# Mutating a nanobody against a Bacillales nucleotidyltransferase domain protein

The target is a nucleotidyltransferase domain-containing protein from Bacillales.

Target sequence: MITLLRGSVNNLKKENVLYSNLDFYLFGSLLYTNSPNDIDLIIVYNKDKISIQDILLLRKHLYCSFFNEFKITLDITLLTKQEEKSLNFIQTEKAISLL

Starting nanobody, numbered sequentially along the chain: QVQLVESGGGLVQAGGSLRLSCAASGNALLGGAVGWYRQTPGSQRELVATINFNIFTYAGNTNYVDSVKGRFTISGDNAKNTVYLQMSSLKPEDTAVYYCNLQTPGDNPGYYDDYWGQGTQVTVSS

Every structure here, and every gain, loss or tie, is a computed estimate rather than a measurement.

## 1. G31T and P109E

In the starting nanobody, our first parent, G31 in CDR1 grazes the target's S65, and P109 in CDR3 rests against its Y63 and F67. The mutant is predicted to diminish binding, and it cannot be placed reliably on the target. Glutamate may be a poor partner for two aromatic rings, or threonine may crowd the glycine's space.

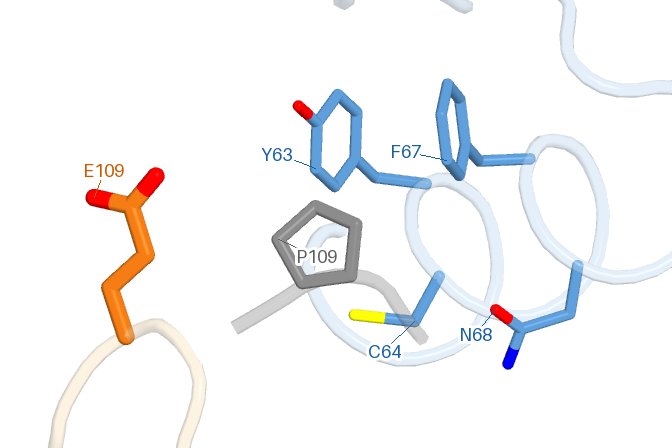
P109E on the parent's pose near target Y63, C64, F67 and N68, with the old side chain gray, the new one orange and target residues blue. Each close-up shows one of several predicted models, with close polar atoms joined by dashes; some don't hold up in repeat predictions, and the text doesn't count them.

## 2. T57F and G106T

T57 in CDR2 hydrogen-bonds to the target's E69, while G106 in CDR3 brushes its K60 and C64. Predicted affinity falls, and no convincing binding mode emerges. Phenylalanine cannot make the hydroxyl's bond, and threonine restricts a flexible backbone, so either could be responsible.

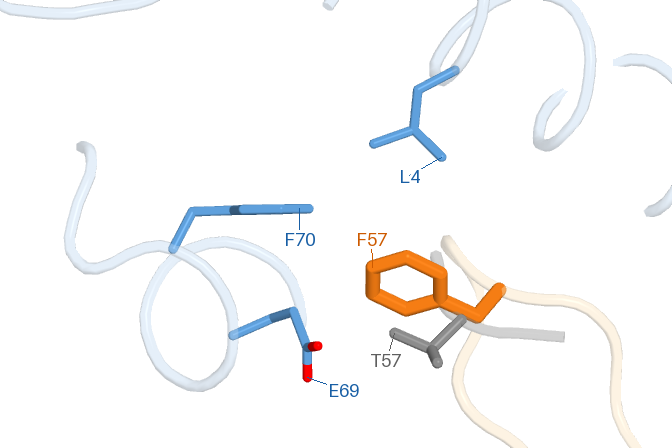
T57F beside target L4, E69 and F70.

## 3. N54R

N54 in CDR2 only skims the target's S65 and E69. This single mutation is predicted to boost binding, and the mutant becomes the parent. R54 lies against E69, and its neighbors engage too: I55 packs against target S65, and F56 adds both packing and a backbone hydrogen bond to E69. No salt bridge appears, so the gain may come from better seating of the loop, perhaps helped by a positive charge near the glutamate.

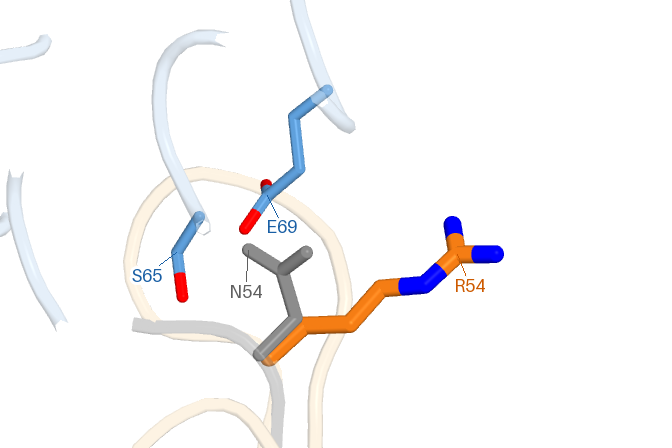
N54R with target S65 and E69.

## 4. N52D and Y58F

Neither of these CDR2 residues holds a lasting contact in the parent, although Y58 reached the target's S8 and N11 in the starting design. Predicted affinity is essentially unchanged, and the parent stays. D52 and F58 also remain clear of the target, which probably explains the indifference. The binder's N27 loses its hydrogen bond to target Y19 at no evident net cost.

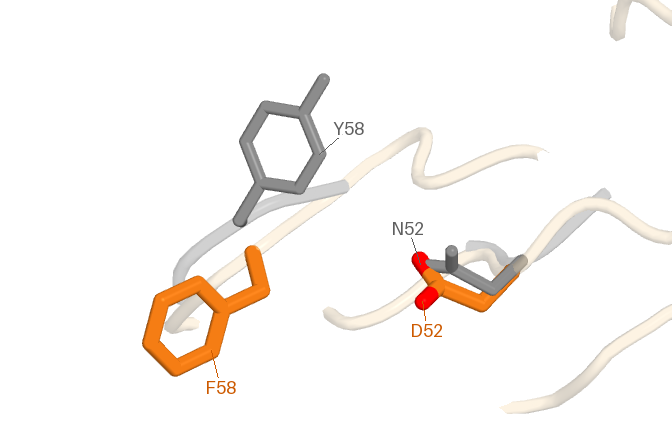
Y58F and N52D, with no target residue close enough to draw.

## 5. N27Y and R54Y

N27 in CDR1 hydrogen-bonds to the target's Y19, and R54 leans on its E69. The mutant underperforms in silico. Y27 finds hydrophobic partners in target L18 and L57, but Y54 hardly reaches E69, and the binder's P105 comes off target C64. The new packing may not repay what is lost around CDR2 and CDR3.

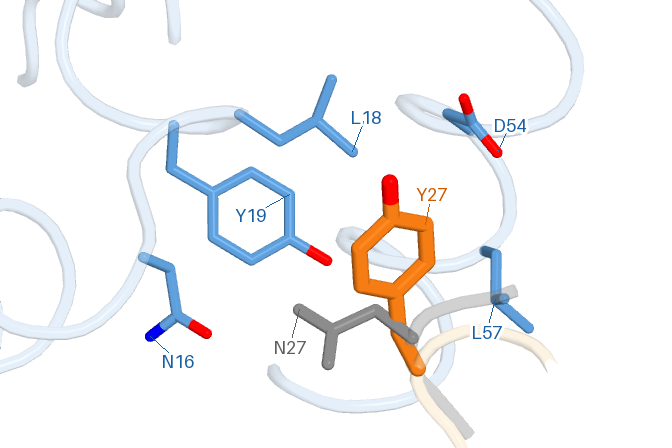
N27Y among target N16, L18, Y19, D54 and L57.

## 6. Y58F and G110R

Y58 has no persistent partner, and G110 in CDR3 bonds to the target's N68 through its backbone. Predicted affinity rises, and both mutations are carried forward.

R110 keeps the backbone bond, lies against target Y63 and F67, and hydrogen-bonds to Y63. Arginine suits such a patch, with a long stem and a flat polar tip that can both rest on rings. CDR3 contacts shift: P105 gains target K60 and Y112 gains C64, while the D107 salt bridge to K60, P109's packing on F67 and Y112's bond to N68 disappear. F58 only brushes target N11 and was part of the neutral mutant 4, so R110 is the likelier contributor, though it is not tested alone.

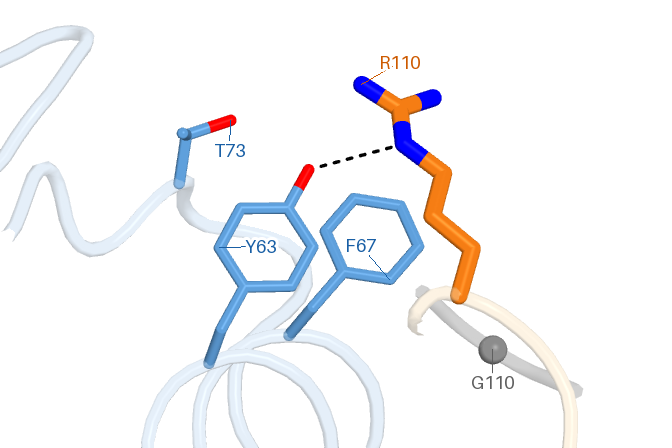
G110R near target Y63, F67 and T73, with the old binder laid onto the new pose.

## 7. A28I and G32S

In CDR1, A28 just reaches the target's H61, and G32 makes no stable contact. The pair outperforms the parent in silico and replaces it. I28 packs against target L57, S32 lightly touches H61, and the binder's N27 now rests on target L18 and hydrogen-bonds to target D54. Elsewhere, contacts with E69 reshuffle and R110's bond to Y63 drops out. A larger hydrophobic side chain meeting a leucine plausibly anchors CDR1, but the serine may also help shape the loop.

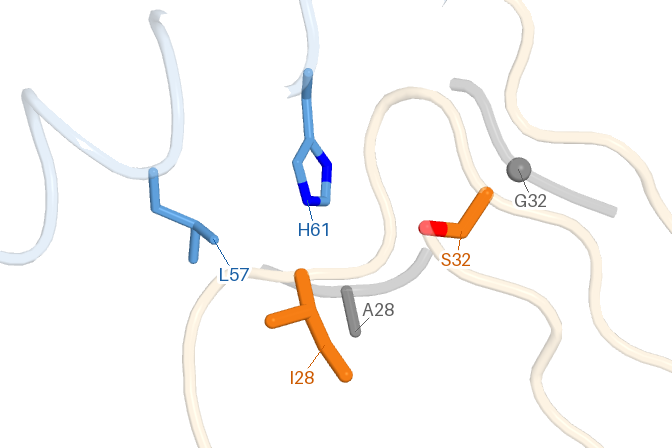
A28I and G32S with target L57 and H61.

## 8. G31A, G106R and Y112A

G31 and G106 make glancing contacts with the target's S65 and K60, respectively, and Y112 in CDR3 is again hydrogen-bonded to its N68. Predicted affinity falls sharply, leaving no trustworthy pose. There are several possible causes: two glycines gain side chains, an arginine arrives near a target lysine, and an aromatic ring leaves the interface.

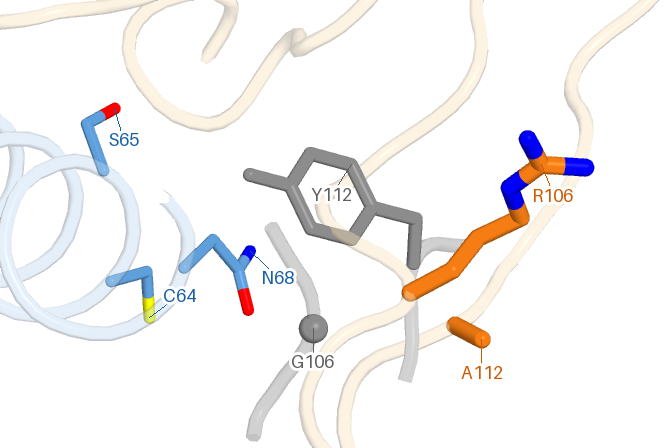
Y112A and G106R on the parent's pose, near target C64, S65 and N68.

## 9. L30S and N52D

L30 in CDR1 packs against the target's L12 and bonds through its backbone to H61, while N52 stays out of contact. Together the mutations are predicted to diminish binding. S30 keeps the backbone bond but gives up L12, and D52 finds no partner. The binder's I55 shifts from target S65 toward L12 and H61, while T57 and F58 lose their packing on target E69 and N11. This rearrangement of CDR2 may matter more than the missing leucine.

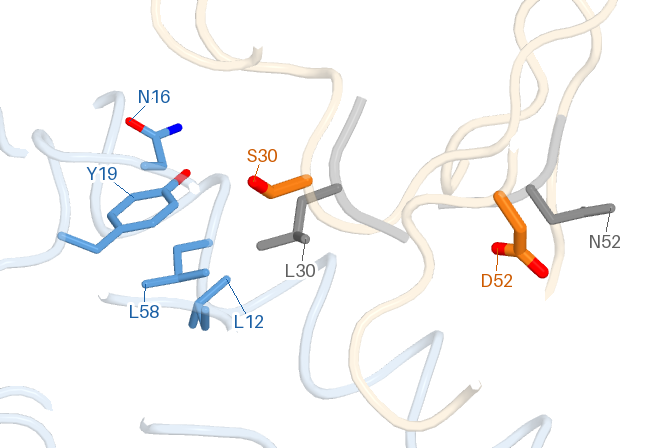
L30S and N52D, with target L12, N16, Y19 and L58.

## 10. I55G and Y112E

I55 in CDR2 sits against the target's L62 and S65, and Y112 bonds to its N68. The mutant underperforms badly in silico and has no dependable pose. Glycine removes a hydrophobic side chain from the helix face and loosens the loop, while glutamate replaces a ring with a charge. Either could explain the drop.

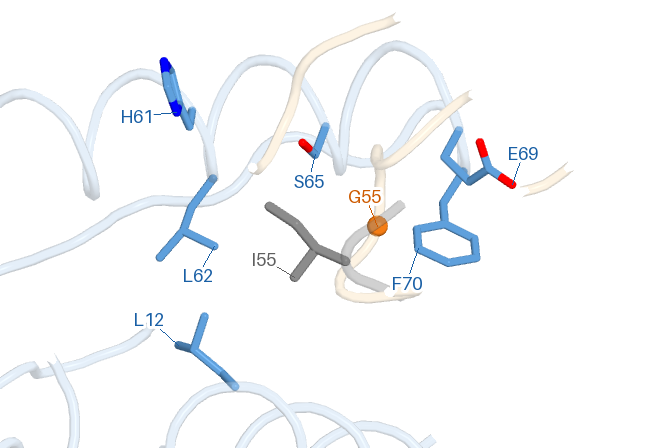
I55G amid target L12, H61, L62, S65, E69 and F70.

## 11. N27K, F56Y and T57L

N27 touches the target's L18 and bonds to its D54. F56 in CDR2 nestles among target L5, S8, S65, F66 and F70, and T57 rests on E69. Predicted affinity falls with these three changes.

Y56 leaves the phenylalanine's site for target L4 and G7, with a backbone bond to N11, which suggests that the largely nonpolar pocket has no place for a hydroxyl. K27 ends up near the like charge of target K60, and the binder's L57 scarcely meets N11. Two CDR3 hydrogen bonds also go, so the blame cannot be pinned on one mutation.

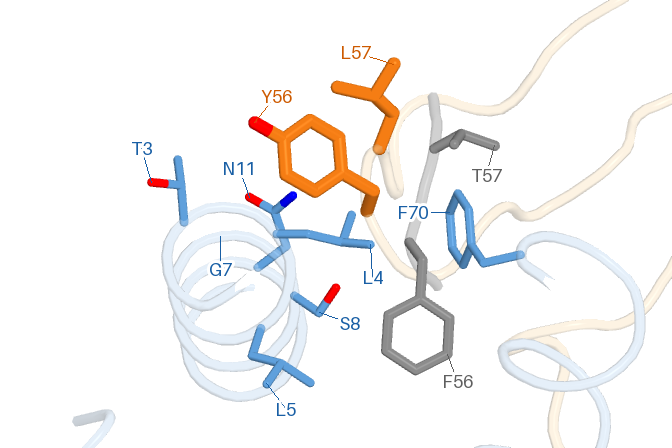
F56Y and T57L with target T3, L4, L5, G7, S8, N11 and F70.

## 12. I28D and I55D

I28 packs against the target's L57, and I55 against its L62 and S65. The double mutation is predicted to diminish binding severely, and no credible complex forms in the model. Both positions face leucines, where an aspartate would likely lose water without finding a compensating partner.

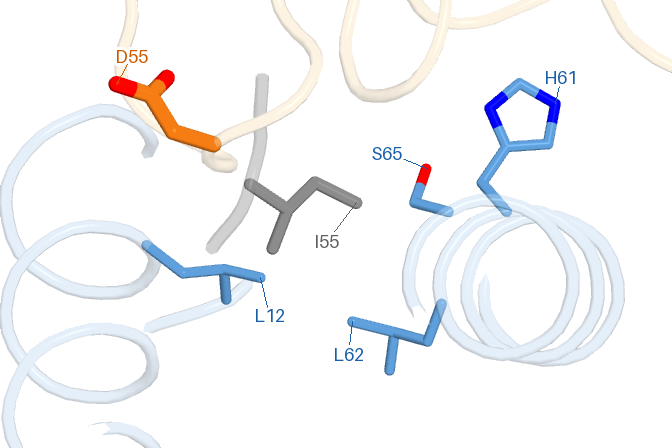
I55D on the parent's pose, near target L12, H61, L62 and S65.

## 13. F58W and Y112L

F58 lies against the target's N11, and Y112 hydrogen-bonds to its N68. In silico the mutant performs on a par with the parent, which is retained. W58 holds no steady contact, L112 grazes target C64, and the binder's L30 picks up target Y19. The tyrosine's hydrogen bond therefore looks dispensable. Mutants 8 and 10 may have suffered from their other changes, or leucine may preserve a nonpolar bulk that alanine and glutamate lack.

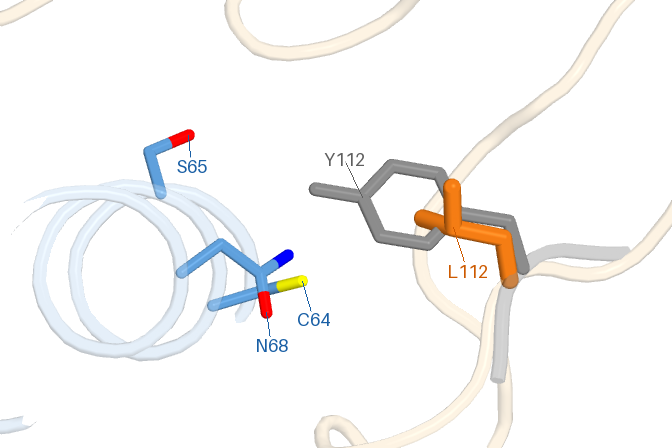
Y112L beside target C64, S65 and N68.

## 14. F56E and F58I

F56 fills the pocket lined by the target's L5, S8, S65, F66 and F70, and F58 touches its N11. Predicted affinity falls steeply, and the binder's placement becomes uncertain. Position 58 has accepted three aromatic residues with little sign of preference, so a carboxylate in the hydrophobic pocket is the stronger suspect, although isoleucine is not tested separately.

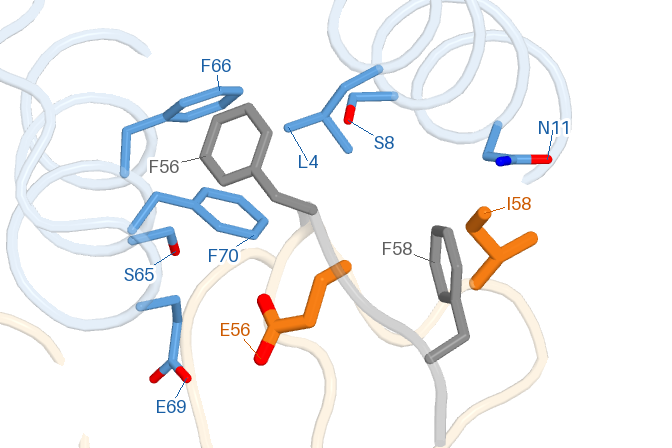
F56E and F58I with target L4, S8, N11, S65, F66, E69 and F70.

## 15. S32D and G106A

S32 and G106 are marginal contacts, with the target's H61 and K60 respectively. This mutant underperforms the parent in silico. D32 and A106 touch the same residues just as lightly, but CDR1 rearranges: L29 moves onto target L57 and H61, while N27 loses target L18 and D54. The cost may be indirect, through loop shape.

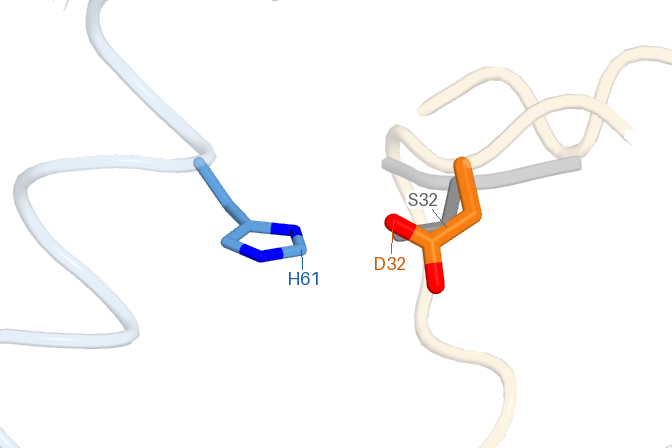
S32D next to target H61.

## 16. L30S, R54K and T57S

L30 packs against the target's L12 and makes a backbone bond to its H61. R54 has no lasting contact in this parent, and T57 rests on target E69. The combination is predicted to boost binding, so all three mutations are kept.

S30 retains the backbone bond, K54 stays free, and S57 only skims E69. The new contacts arise elsewhere: I55 makes a backbone bond to target S8, F58 packs against G7, and P109 meets K60, while Y112's bond to N68 is lost. Smaller side chains may let CDR2 settle against the target's N-terminal helix. L30S also appeared in the weaker mutant 9, so the result seems to depend on its companions.

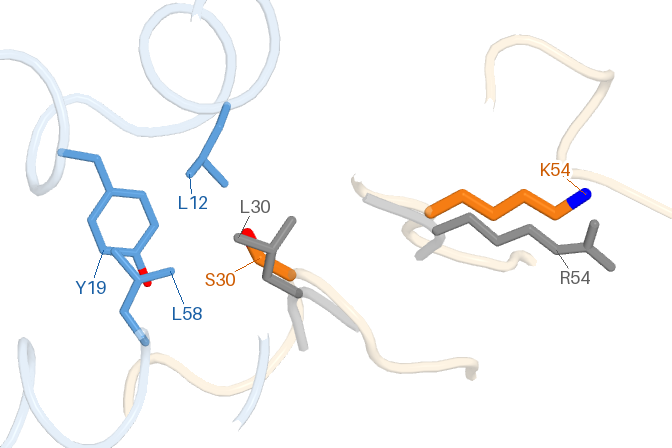
L30S and R54K, with target L12, Y19 and L58.

## 17. T104S

T104 in CDR3 makes only faint contact with the target's H61. Removing its methyl group is predicted to diminish binding greatly, and the parent stands. S104 touches H61 just as faintly, so the local contacts do not explain the loss. In CDR2, I55 gives up its bond to target S8 and shifts toward L12 and H61, and F58 leaves G7. Threonine's branched side chain may support the arrangement of the loops.

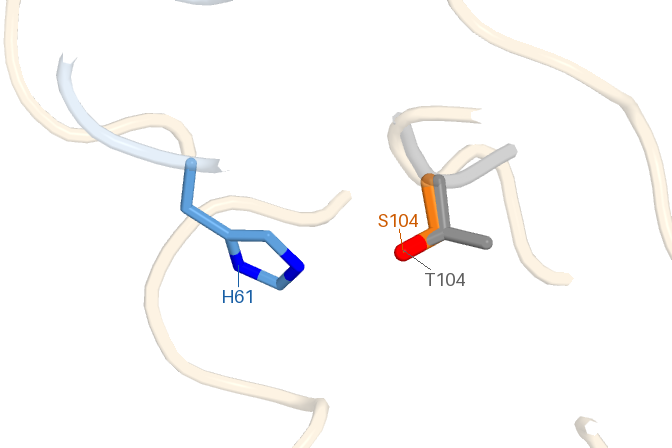
T104S beside target H61.

## What this target wants from a binder

The best design is mutant 16, which differs from the start by A28I, L30S, G32S, N54K, T57S, Y58F and G110R. It far outperforms the starting nanobody in silico, although its modelled interface is only moderately certain.

Final sequence: QVQLVESGGGLVQAGGSLRLSCAASGNILSGSAVGWYRQTPGSQRELVATINFKIFSFAGNTNYVDSVKGRFTISGDNAKNTVYLQMSSLKPEDTAVYYCNLQTPGDNPRYYDDYWGQGTQVTVSS

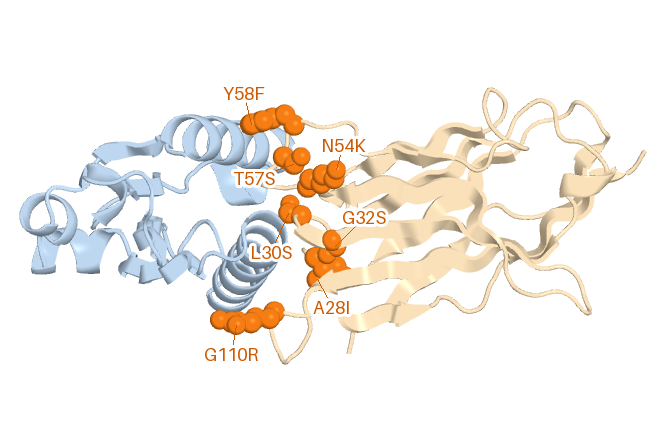
The final complex, with the target pale blue, the binder pale orange and side chains that differ from the start as orange spheres.

The predictions favor a hydrophobic center in CDR2, with F56 among the target's L5, S8, L62, S65, F66 and F70, and I55 against its L62 and S65. In CDR1 they favor an aliphatic residue at 28 for target L57 and H61, and a neutral polar N27 that bonds to target D54. Position 30 bonds to H61 through its backbone and can be small in the right company.

In CDR3, the favored arrangement has P105 and P109 along the target helix from K60 to C64, R110 across target Y63 and F67, and threonine at 104. Positions 58 and 112 appear more forgiving, accepting other aromatics and leucine respectively. Position 54 does well with a long basic residue, even without a salt bridge.

The predictions argue against acidic residues at the hydrophobic contacts 28, 55, 56 and 109, a hydroxyl on the ring at 56, a positive charge near target K60, and replacing G31 or G106. These warnings all come from combined mutations and remain inferences. The clearest single-mutation warning is T104S, which shows that a residue with hardly any target contact can still be important to predicted binding.